Target, an alphaproteobacterial MEKHLA domain-containing protein: MLPCQQPEVQTYSRLLACSFQRFTGQTLATGPDLAHALWRLPQAIVSHGTQSDPIFRYANTQALALWEMDWDDFTRLPSRLSAETDPEIQSDRDALLKAALVTGWVDTYRGIRISSTGKRFEIRNTVLWNVVDEGGVRHGQAAFIRDWRHL

Starting minibinder: SRRRRELYEMILDSWRRRLGLTEEELDEARRQFREATGEDYDVDNMTSDELVELLEQMFAFLEQFKRQQ

Predicted starting complex, target first:
């Protein structure tokens, strides 16, 4: 069974798409099976939860390929470890995430990330947004990565 | 650092586009913000928390600036 076939992932996929549309006015995907549509997008989507040291809770196939991880390993990974432990890179990421909490979303971000095998890549044309339901409750933050370049 | 300033400029340009401001309008809003706050910000040497506080004040200012346009 694919992750996008699990009920909890289907629920979260609707939150991802609805919150993205609400903040950006743009559509991530359409169709009767939204979870599957997001799963197969050529762009990468990742999202972490709301813990004080957030843990990933979603990745589509492209994100799993970029980070070279399977779903089970990725959804146990603290999201800060998607980037190198270099203090400057971590500080850049920290400032980005906090800025998005303030304003709801940020677009055209670029930054350096690292795969589970140590391959560095620059994410580009990236939207970071808060995953907020219709009642205003935040369930995480997410990134929509339109393109990237391995370094 | 150069990365800190690059992040700051990226975020301001993102907000500019979201608010429908031209680059020239953003430049004017930034000038007015510096005049109103009496501060010359050293973004390269700010902590993340200091940068976020500056961004909070700047975003509020940009929203007000847009409403006056």
């Amino acid at each position: 069974m694919l992750p996008c076939q699990q009920p909890e992932v289907q629920t979260y996929s609707r939150l991802l798409a609805c919150s993205f549309q609400r903040f950006t006015g743009q559509t991530l995907a359409t169709g009767p099976d939204l979870a599957h549509a997001l799963w197969r997008l050529p762009q990468a989507i990742v999202s972490h939860g709301t813990q004080s040291d957030p843990i990933f809770r979603y990745a589509n196939t492209q994100a799993l390929a970029l980070w070279e991880m399977d779903w089970d390993d990725f959804t146990r990974l603290p999201s800060r470890l998607s980037a190198e432990t270099d203090p400057e890179i971590q500080s850049d990421r920290d400032a980005l995430l906090k800025a998005a909490l303030v304003t709801g979303w940020v677009d055209t971000y670029r930054g350096i990330r690292i795969s589970s095998t140590g391959k560095r890549f620059e994410i580009r044309n990236t939207v970071l947004w808060n995953v907020v339901d219709e009642g205003g409750v935040r369930h995480g933050q997410a990134a929509f990565i339109r393109d990237w370049r391995h370094l | 650092s150069r990365r800190r300033r690059e992040l700051y400029e990226m975020i301001l340009d993102s907000w500019r586009r979201r608010l429908g401001l031209t680059e020239e309008e953003l430049d004017e809003a930034r000038r007015q913000f510096r005049e109103a706050t009496g501060e010359d910000y050293d973004v390269d040497n700010m902590t993340s928390d200091e940068l976020v506080e500056l961004l909070e004040q700047m975003f509020a200012f940009l929203e007000q600036f847009k409403r006056q346009q």

Every structure and binding effect described here was predicted by computer, not measured.

## Round 1: R4E, L7E, M10E, R18L

The swaps R4E, L7E, M10E and R18L, all in the binder's first helix, ranked far worse than the starting design. No reliable pose emerged. Originally, L7 had rested against the target's D92, A95, L96 and Y109, and M10 against Y109 and R110, while R4 hydrogen-bonded to target S91 and R18 to the backbone of target T103 and W105. Putting negative charge on a partly hydrophobic patch beside an aspartate was probably costly, though no single swap could be blamed.

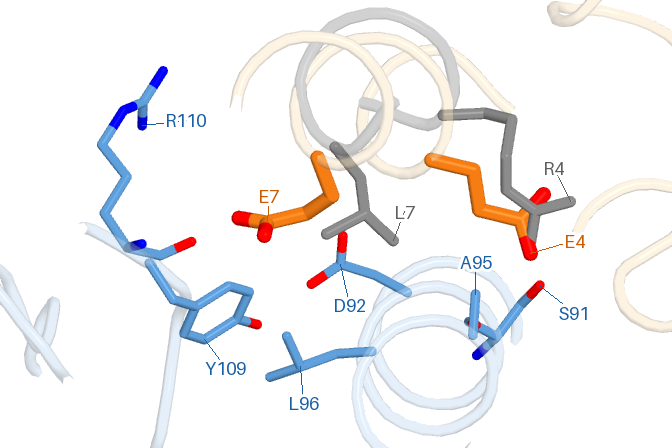
L7E and R4E laid onto the earlier pose near target S91, D92, L96 and Y109, with old side chains gray, new ones orange and target residues blue. Dashes in these pictures mark polar contacts in a single prediction; the discussion ignores those that don't recur across predictions.

## Round 2: E6F, M10I, R17A, E56D

With E6F, M10I, R17A and E56D, the binder came out far behind in the prediction. Its placement became uncertain. Alanine could not reproduce R17's salt bridge to target D107 or its hydrogen bond to T108. The shorter side chains at 10 and 56 may also have fallen short of target Y109 and V102, respectively. Binder E6 had made no lasting contact.

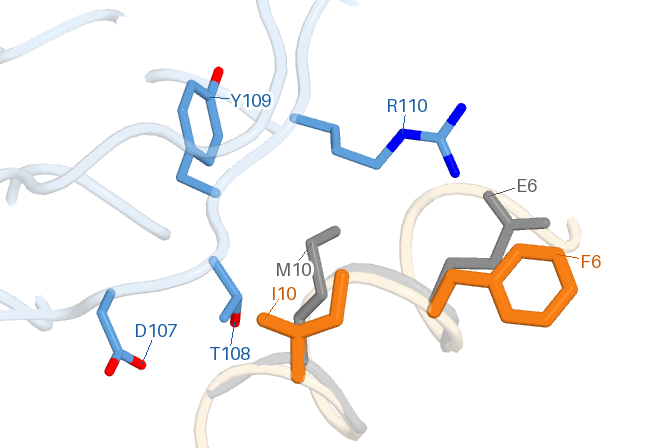
M10I and E6F, shown with target D107, T108, Y109 and R110.

## Round 3: S48A

S48A, in the binder's third helix, weakened the modelled interaction. Serine had hydrogen-bonded to target D94 and the backbone of S91, whereas alanine kept only the packing against A95. A new salt bridge from binder R4 to target D92 did not compensate, suggesting that the small hydroxyl was a useful anchor.

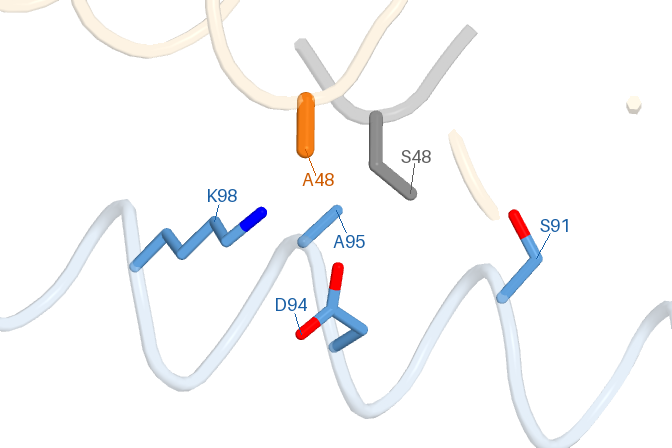
S48A beside target S91, D94, A95 and K98.

## Round 4: M10Q

M10Q was predicted to diminish binding. Glutamine traded methionine's packing on target Y109 and R110 for a hydrogen bond to the R110 backbone. Binder L7 also lost touch with target A95, although the R4 salt bridge appeared again. A flexible, nonpolar side chain seemed to serve this aromatic surface better than an amide.

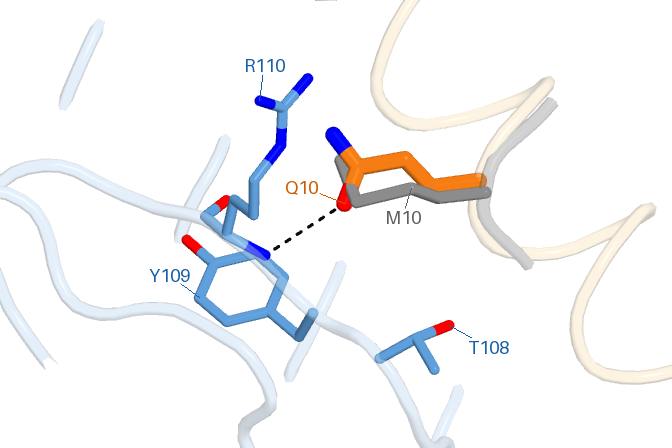
M10Q next to target T108, Y109 and R110.

## Round 5: L26K

L26K, in the binder's second helix, ranked worse. Neither leucine nor lysine made steady contact with the target, and elsewhere the L7 and R4 contacts changed just as in round 4. An effect on the binder's own fold is possible, but the contacts offered no clear explanation.

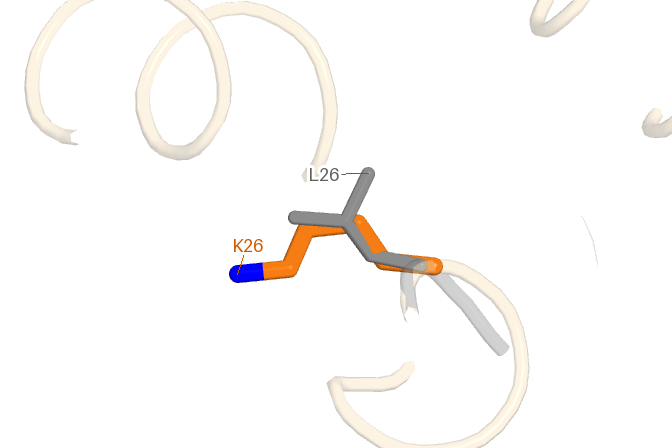
L26K, with no target residue near enough to be drawn.

## Round 6: R4Y, L7H, S14K, W15T

Combining R4Y, L7H, S14K and W15T made the design much less likely to bind, by the model. There was no dependable pose to inspect. Binder S14 had hydrogen-bonded to both the side chain and backbone of target D107, a close fit that a long lysine would struggle to copy. Threonine also offered less surface than W15 had laid on target T103, and the swaps at 4 and 7 may have added to the damage.

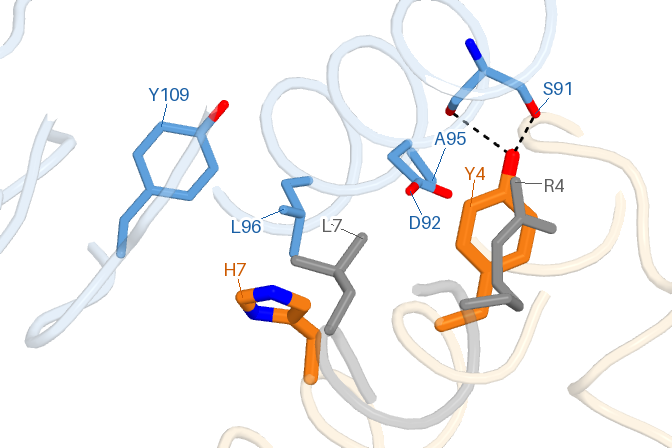
L7H and R4Y, shown with target S91, D92, A95, L96 and Y109.

## Round 7: V52F

The modelled interaction got much weaker with V52F. On this third-helix site, valine had leaned on target K98, and phenylalanine reached V102 as well. Binder I11 and L55 gained packing on target A99 and R18 gained a hydrogen bond to T103, while S48 lost its packing on A95. The added contacts did not explain the drop; perhaps the bulky ring disturbed how the helix sat.

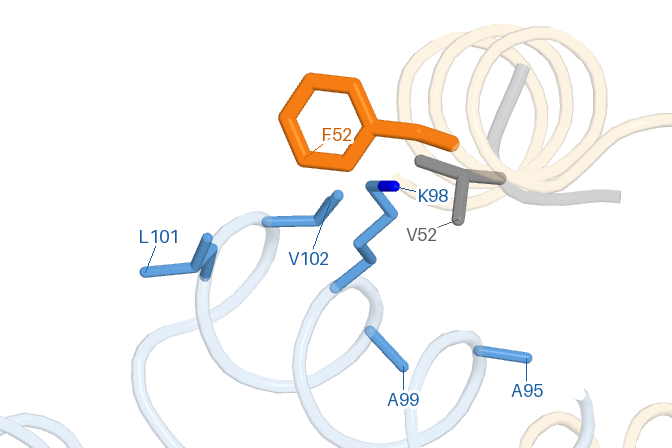
V52F among target A95, K98, A99, L101 and V102.

## Round 8: R3Q, E6S, I11M, R18Y

R3Q, E6S, I11M and R18Y together ranked far worse. The model could not settle on a pose. Glutamine removed the charge behind R3's salt bridge to target D92, and tyrosine was unlikely to match R18's backbone hydrogen bonds. Binder I11 had only grazed target A99 and V106, and E6 had no stable partner, but their swaps could not be cleared either.

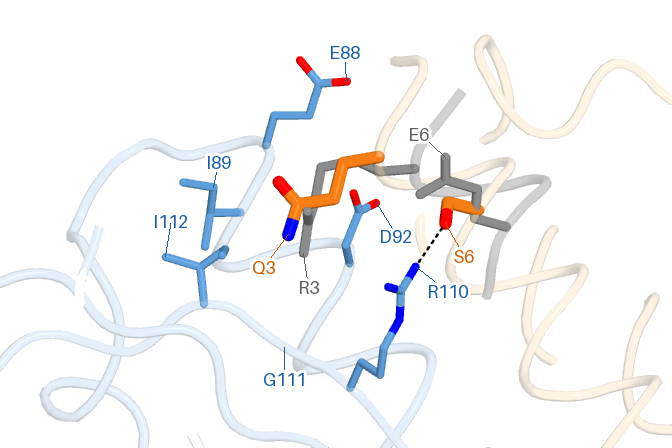
R3Q and E6S, shown with target E88, I89, D92 and R110.

## Round 9: R18Q, L51I, E56R, F59Y

R18Q, L51I, E56R and F59Y came out ahead in the prediction, and all were carried forward in the new best design so far. Q18 hydrogen-bonded to target T103 and the W105 backbone and packed on both residues, a neutral amide taking over arginine's site. In the third helix, I51 met target L96 where leucine had only brushed A95. R56 lost glutamate's contact with target V102, and Y59 stayed on T103.

The pose also shifted. Binder R4 exchanged its hydrogen bond to target S91 for a salt bridge to D92, L7 moved from A95 toward R93, I11 reached L96, and S48 let go of D94. This round alone could not divide the credit.

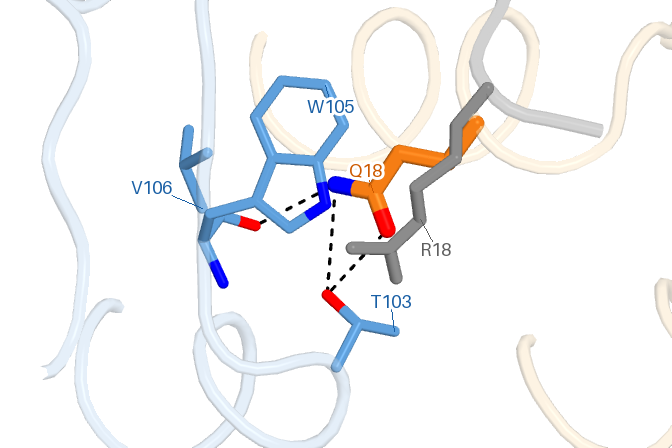
R18Q beside target T103, W105 and V106.

## Round 10: Q18R

Reverting with Q18R put the design far behind the best design so far in the prediction. Glutamine's hydrogen bonds to target T103 and W105 gave way to an uncertain pose. Since arginine had been accommodated in the starting design, the preference probably depended on context: alongside the other round 9 swaps, the longer, charged side chain may no longer have fitted.

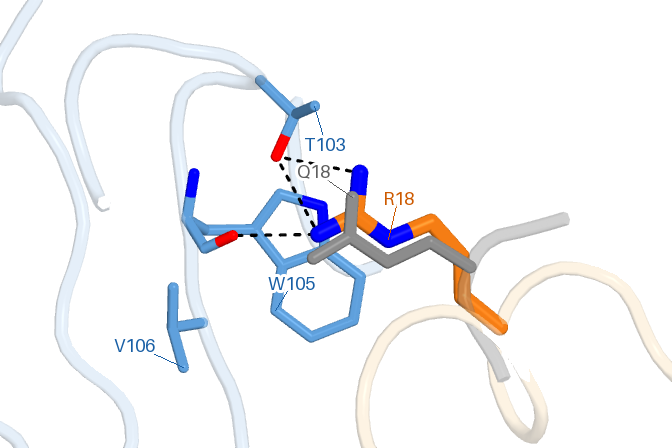
Q18R, shown with target T103, W105 and V106.

## Round 11: W15Y

W15Y was predicted to boost binding and was kept, giving a new best design so far. After round 9, this first-helix tryptophan had packed on target A100 and hydrogen-bonded to its backbone. Tyrosine instead bonded to the A99 backbone and lay against V102 and T103.

The pose moved again, with binder R4 regaining target S91, L7 passing from R93 to D92, and I11 leaving L96 and A100 for A99. A smaller ring tipped with a hydroxyl apparently suited the end of this target helix.

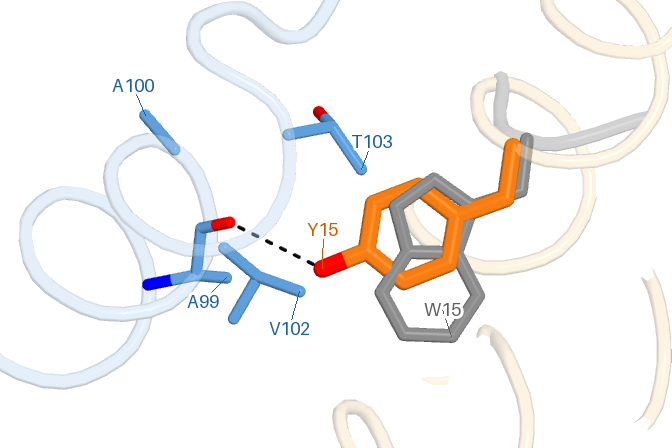
W15Y near target A99, A100, V102 and T103.

## Round 12: S1T, I11V, Y15K, D49N

S1T, I11V, Y15K and D49N greatly weakened the modelled interaction. K15 kept none of tyrosine's contacts, and neutral N49 merely skimmed target K98, where aspartate had formed a salt bridge. V11 touched target V106 instead of A99, and T1 lost a faint contact with E88. Binder L7, M10 and Q18 also lost contacts, with target Y109, T108 and T103 respectively. The missing ring and salt bridge were plausible causes, though neither was tested alone.

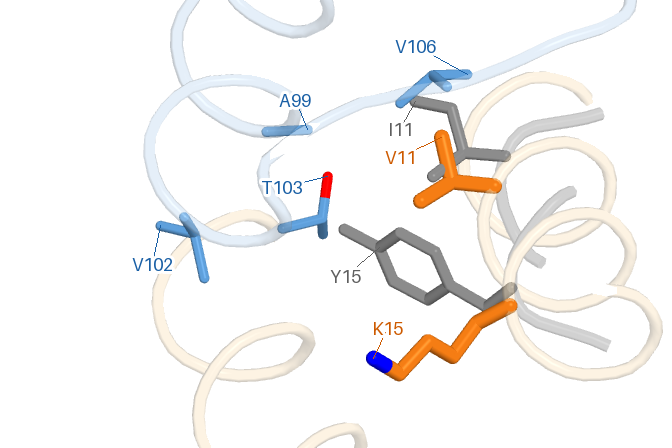
I11V and Y15K, shown with target A99, V102, T103 and V106.

## Round 13: L7F

L7F ranked about level with the best design so far, and leucine was retained. Phenylalanine kept target L96 and added A95, but gave up D92 and Y109. Binder R3, I11 and R17 picked up packing, while R4 lost its polar links to target S91 and D92 and M10 left T108. The gains and losses seemed to cancel, suggesting that this patch accepted either hydrophobic shape.

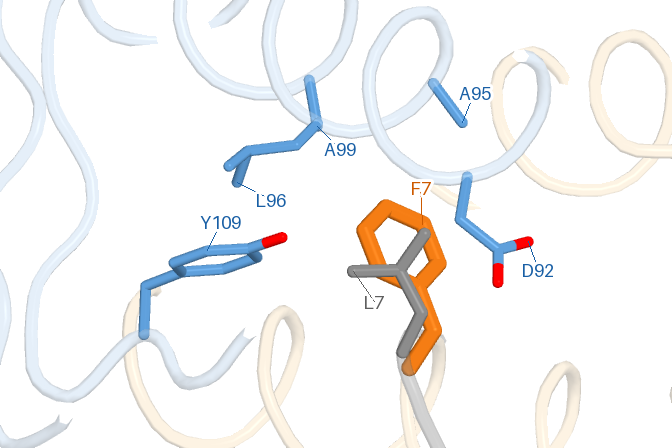
L7F among target D92, A95, L96, A99 and Y109.

## Round 14: R3I, R4Q, I11L, Y15D

By the model, binding became far less likely with R3I, R4Q, I11L and Y15D. No trustworthy pose was found. The arginine swaps stripped positive charge from beside target D92, leucine reshaped the side chain facing A99, and aspartate replaced the ring lying on V102 and T103. Any of these could have contributed.

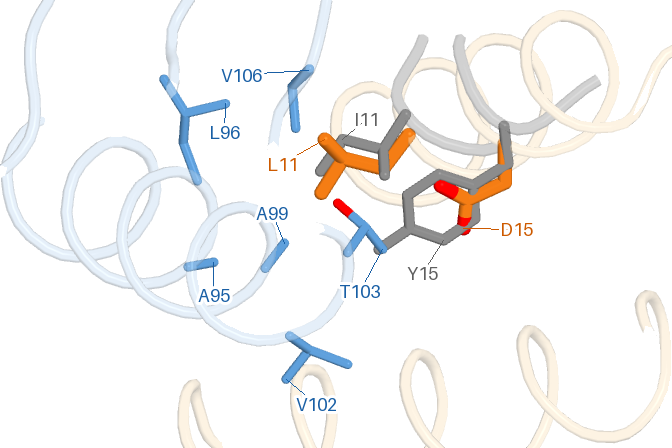
I11L and Y15D, shown with target L96, A99, V102 and T103.

## Round 15: Y59F

The reversion Y59F ranked far worse. Phenylalanine still packed on target T103 and even added V102. However, binder Y15 lost its hold on target A99 and V102, and Q18 lost its hydrogen bond to T103. Although the Y59 hydroxyl had shown no hydrogen bond to the target, it may have helped position these neighbours.

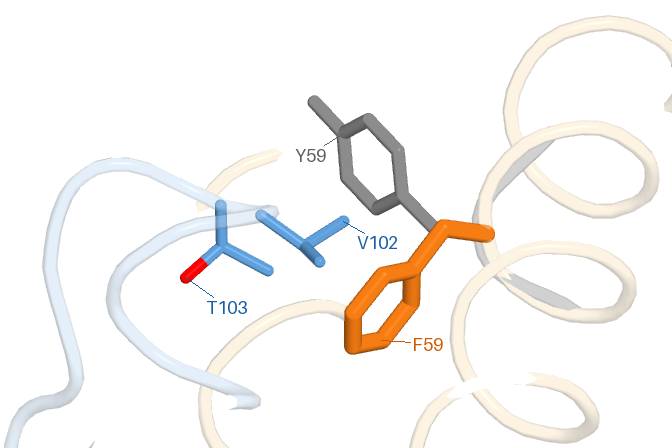
Y59F beside target V102 and T103.

## Round 16: S1N, R3A, R17I, R56A

S1N, R3A, R17I and R56A left the design behind in the prediction. I17 packed against target D107 but could not supply arginine's salt bridge or its hydrogen bond to T108. A3 lost target D92, A56 lost V102, which R56 had by then reached, and N1 had no regular partner. The pose shifted too, pulling binder L7 off target D92 and Y109 and R4 off S91. Nonpolar side chains facing the aspartates were a likely part of the cost.

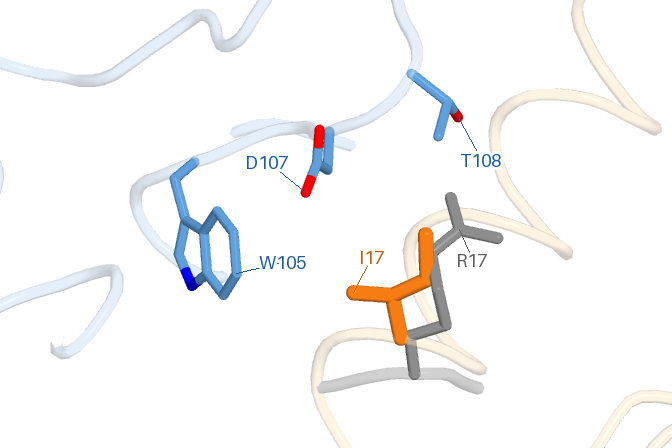
R17I next to target W105, D107 and T108.

## Round 17: L7D, R17Y, Q18L, S48T

L7D, R17Y, Q18L and S48T were predicted to diminish binding sharply. The resulting pose was too uncertain to read. Aspartate brought charge to the site facing target D92, L96 and Y109, tyrosine could not form the D107 salt bridge, and leucine lacked Q18's hydrogen-bonding amide. Threonine kept a hydroxyl near target S91 but added bulk. Their separate effects remained unknown.

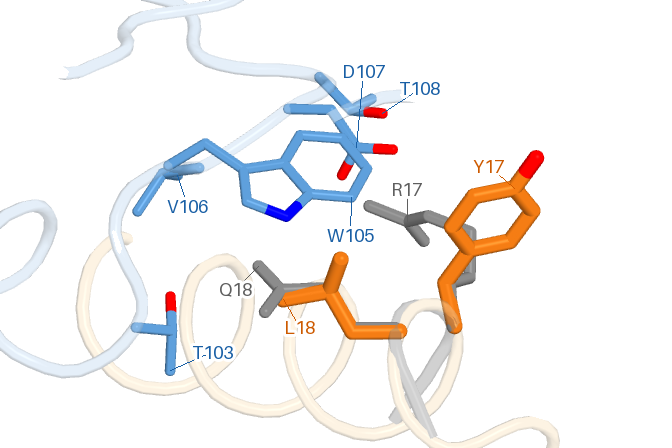
Q18L and R17Y laid onto the earlier pose, with target T103, W105, D107 and T108.

## The final design and what the target wants

The best design overall was that of round 11: SRRRRELYEMILDSYRRQLGLTEEELDEARRQFREATGEDYDVDNMTSDEIVELLRQMYAFLEQFKRQQ

It carried W15Y, R18Q, L51I, E56R and F59Y, ranked far better than the start, and had a confidently predicted interface.

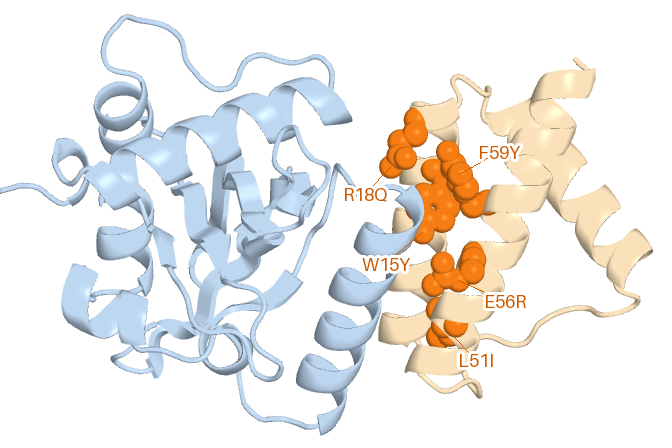
The final complex, with the target pale blue, the binder pale orange and side chains that differ from the start as orange spheres.

The predictions favored a binder whose first and third helices covered the target's helix from S91 to T103 and the loop after it. Single swaps gave the firmest guidance. Binder Y15, Q18 and Y59, clustered around target T103, each beat the alternative tested alone, pointing to tyrosine rings and a neutral amide there. Along the hydrophobic stretch, the model preferred methionine at binder position 10 against target Y109 and a compact valine at 52 against K98, and accepted leucine or phenylalanine at 7 against L96. Position 48 did better with serine's hydroxyl near target S91.

Evidence from combined swaps was looser, but consistent with keeping binder R3 and R4 by target D92, I11 on A99, S14 and R17 at D107, and D49 opposite K98. The predictions argued against extra bulk at binder position 52, glutamine at 10 and, less directly, charge at 7 or 15 or removal of the salt bridges. Even L26, away from the interface, was better left unchanged than made a lysine, and extra contacts alone did not ensure a stronger modelled interaction.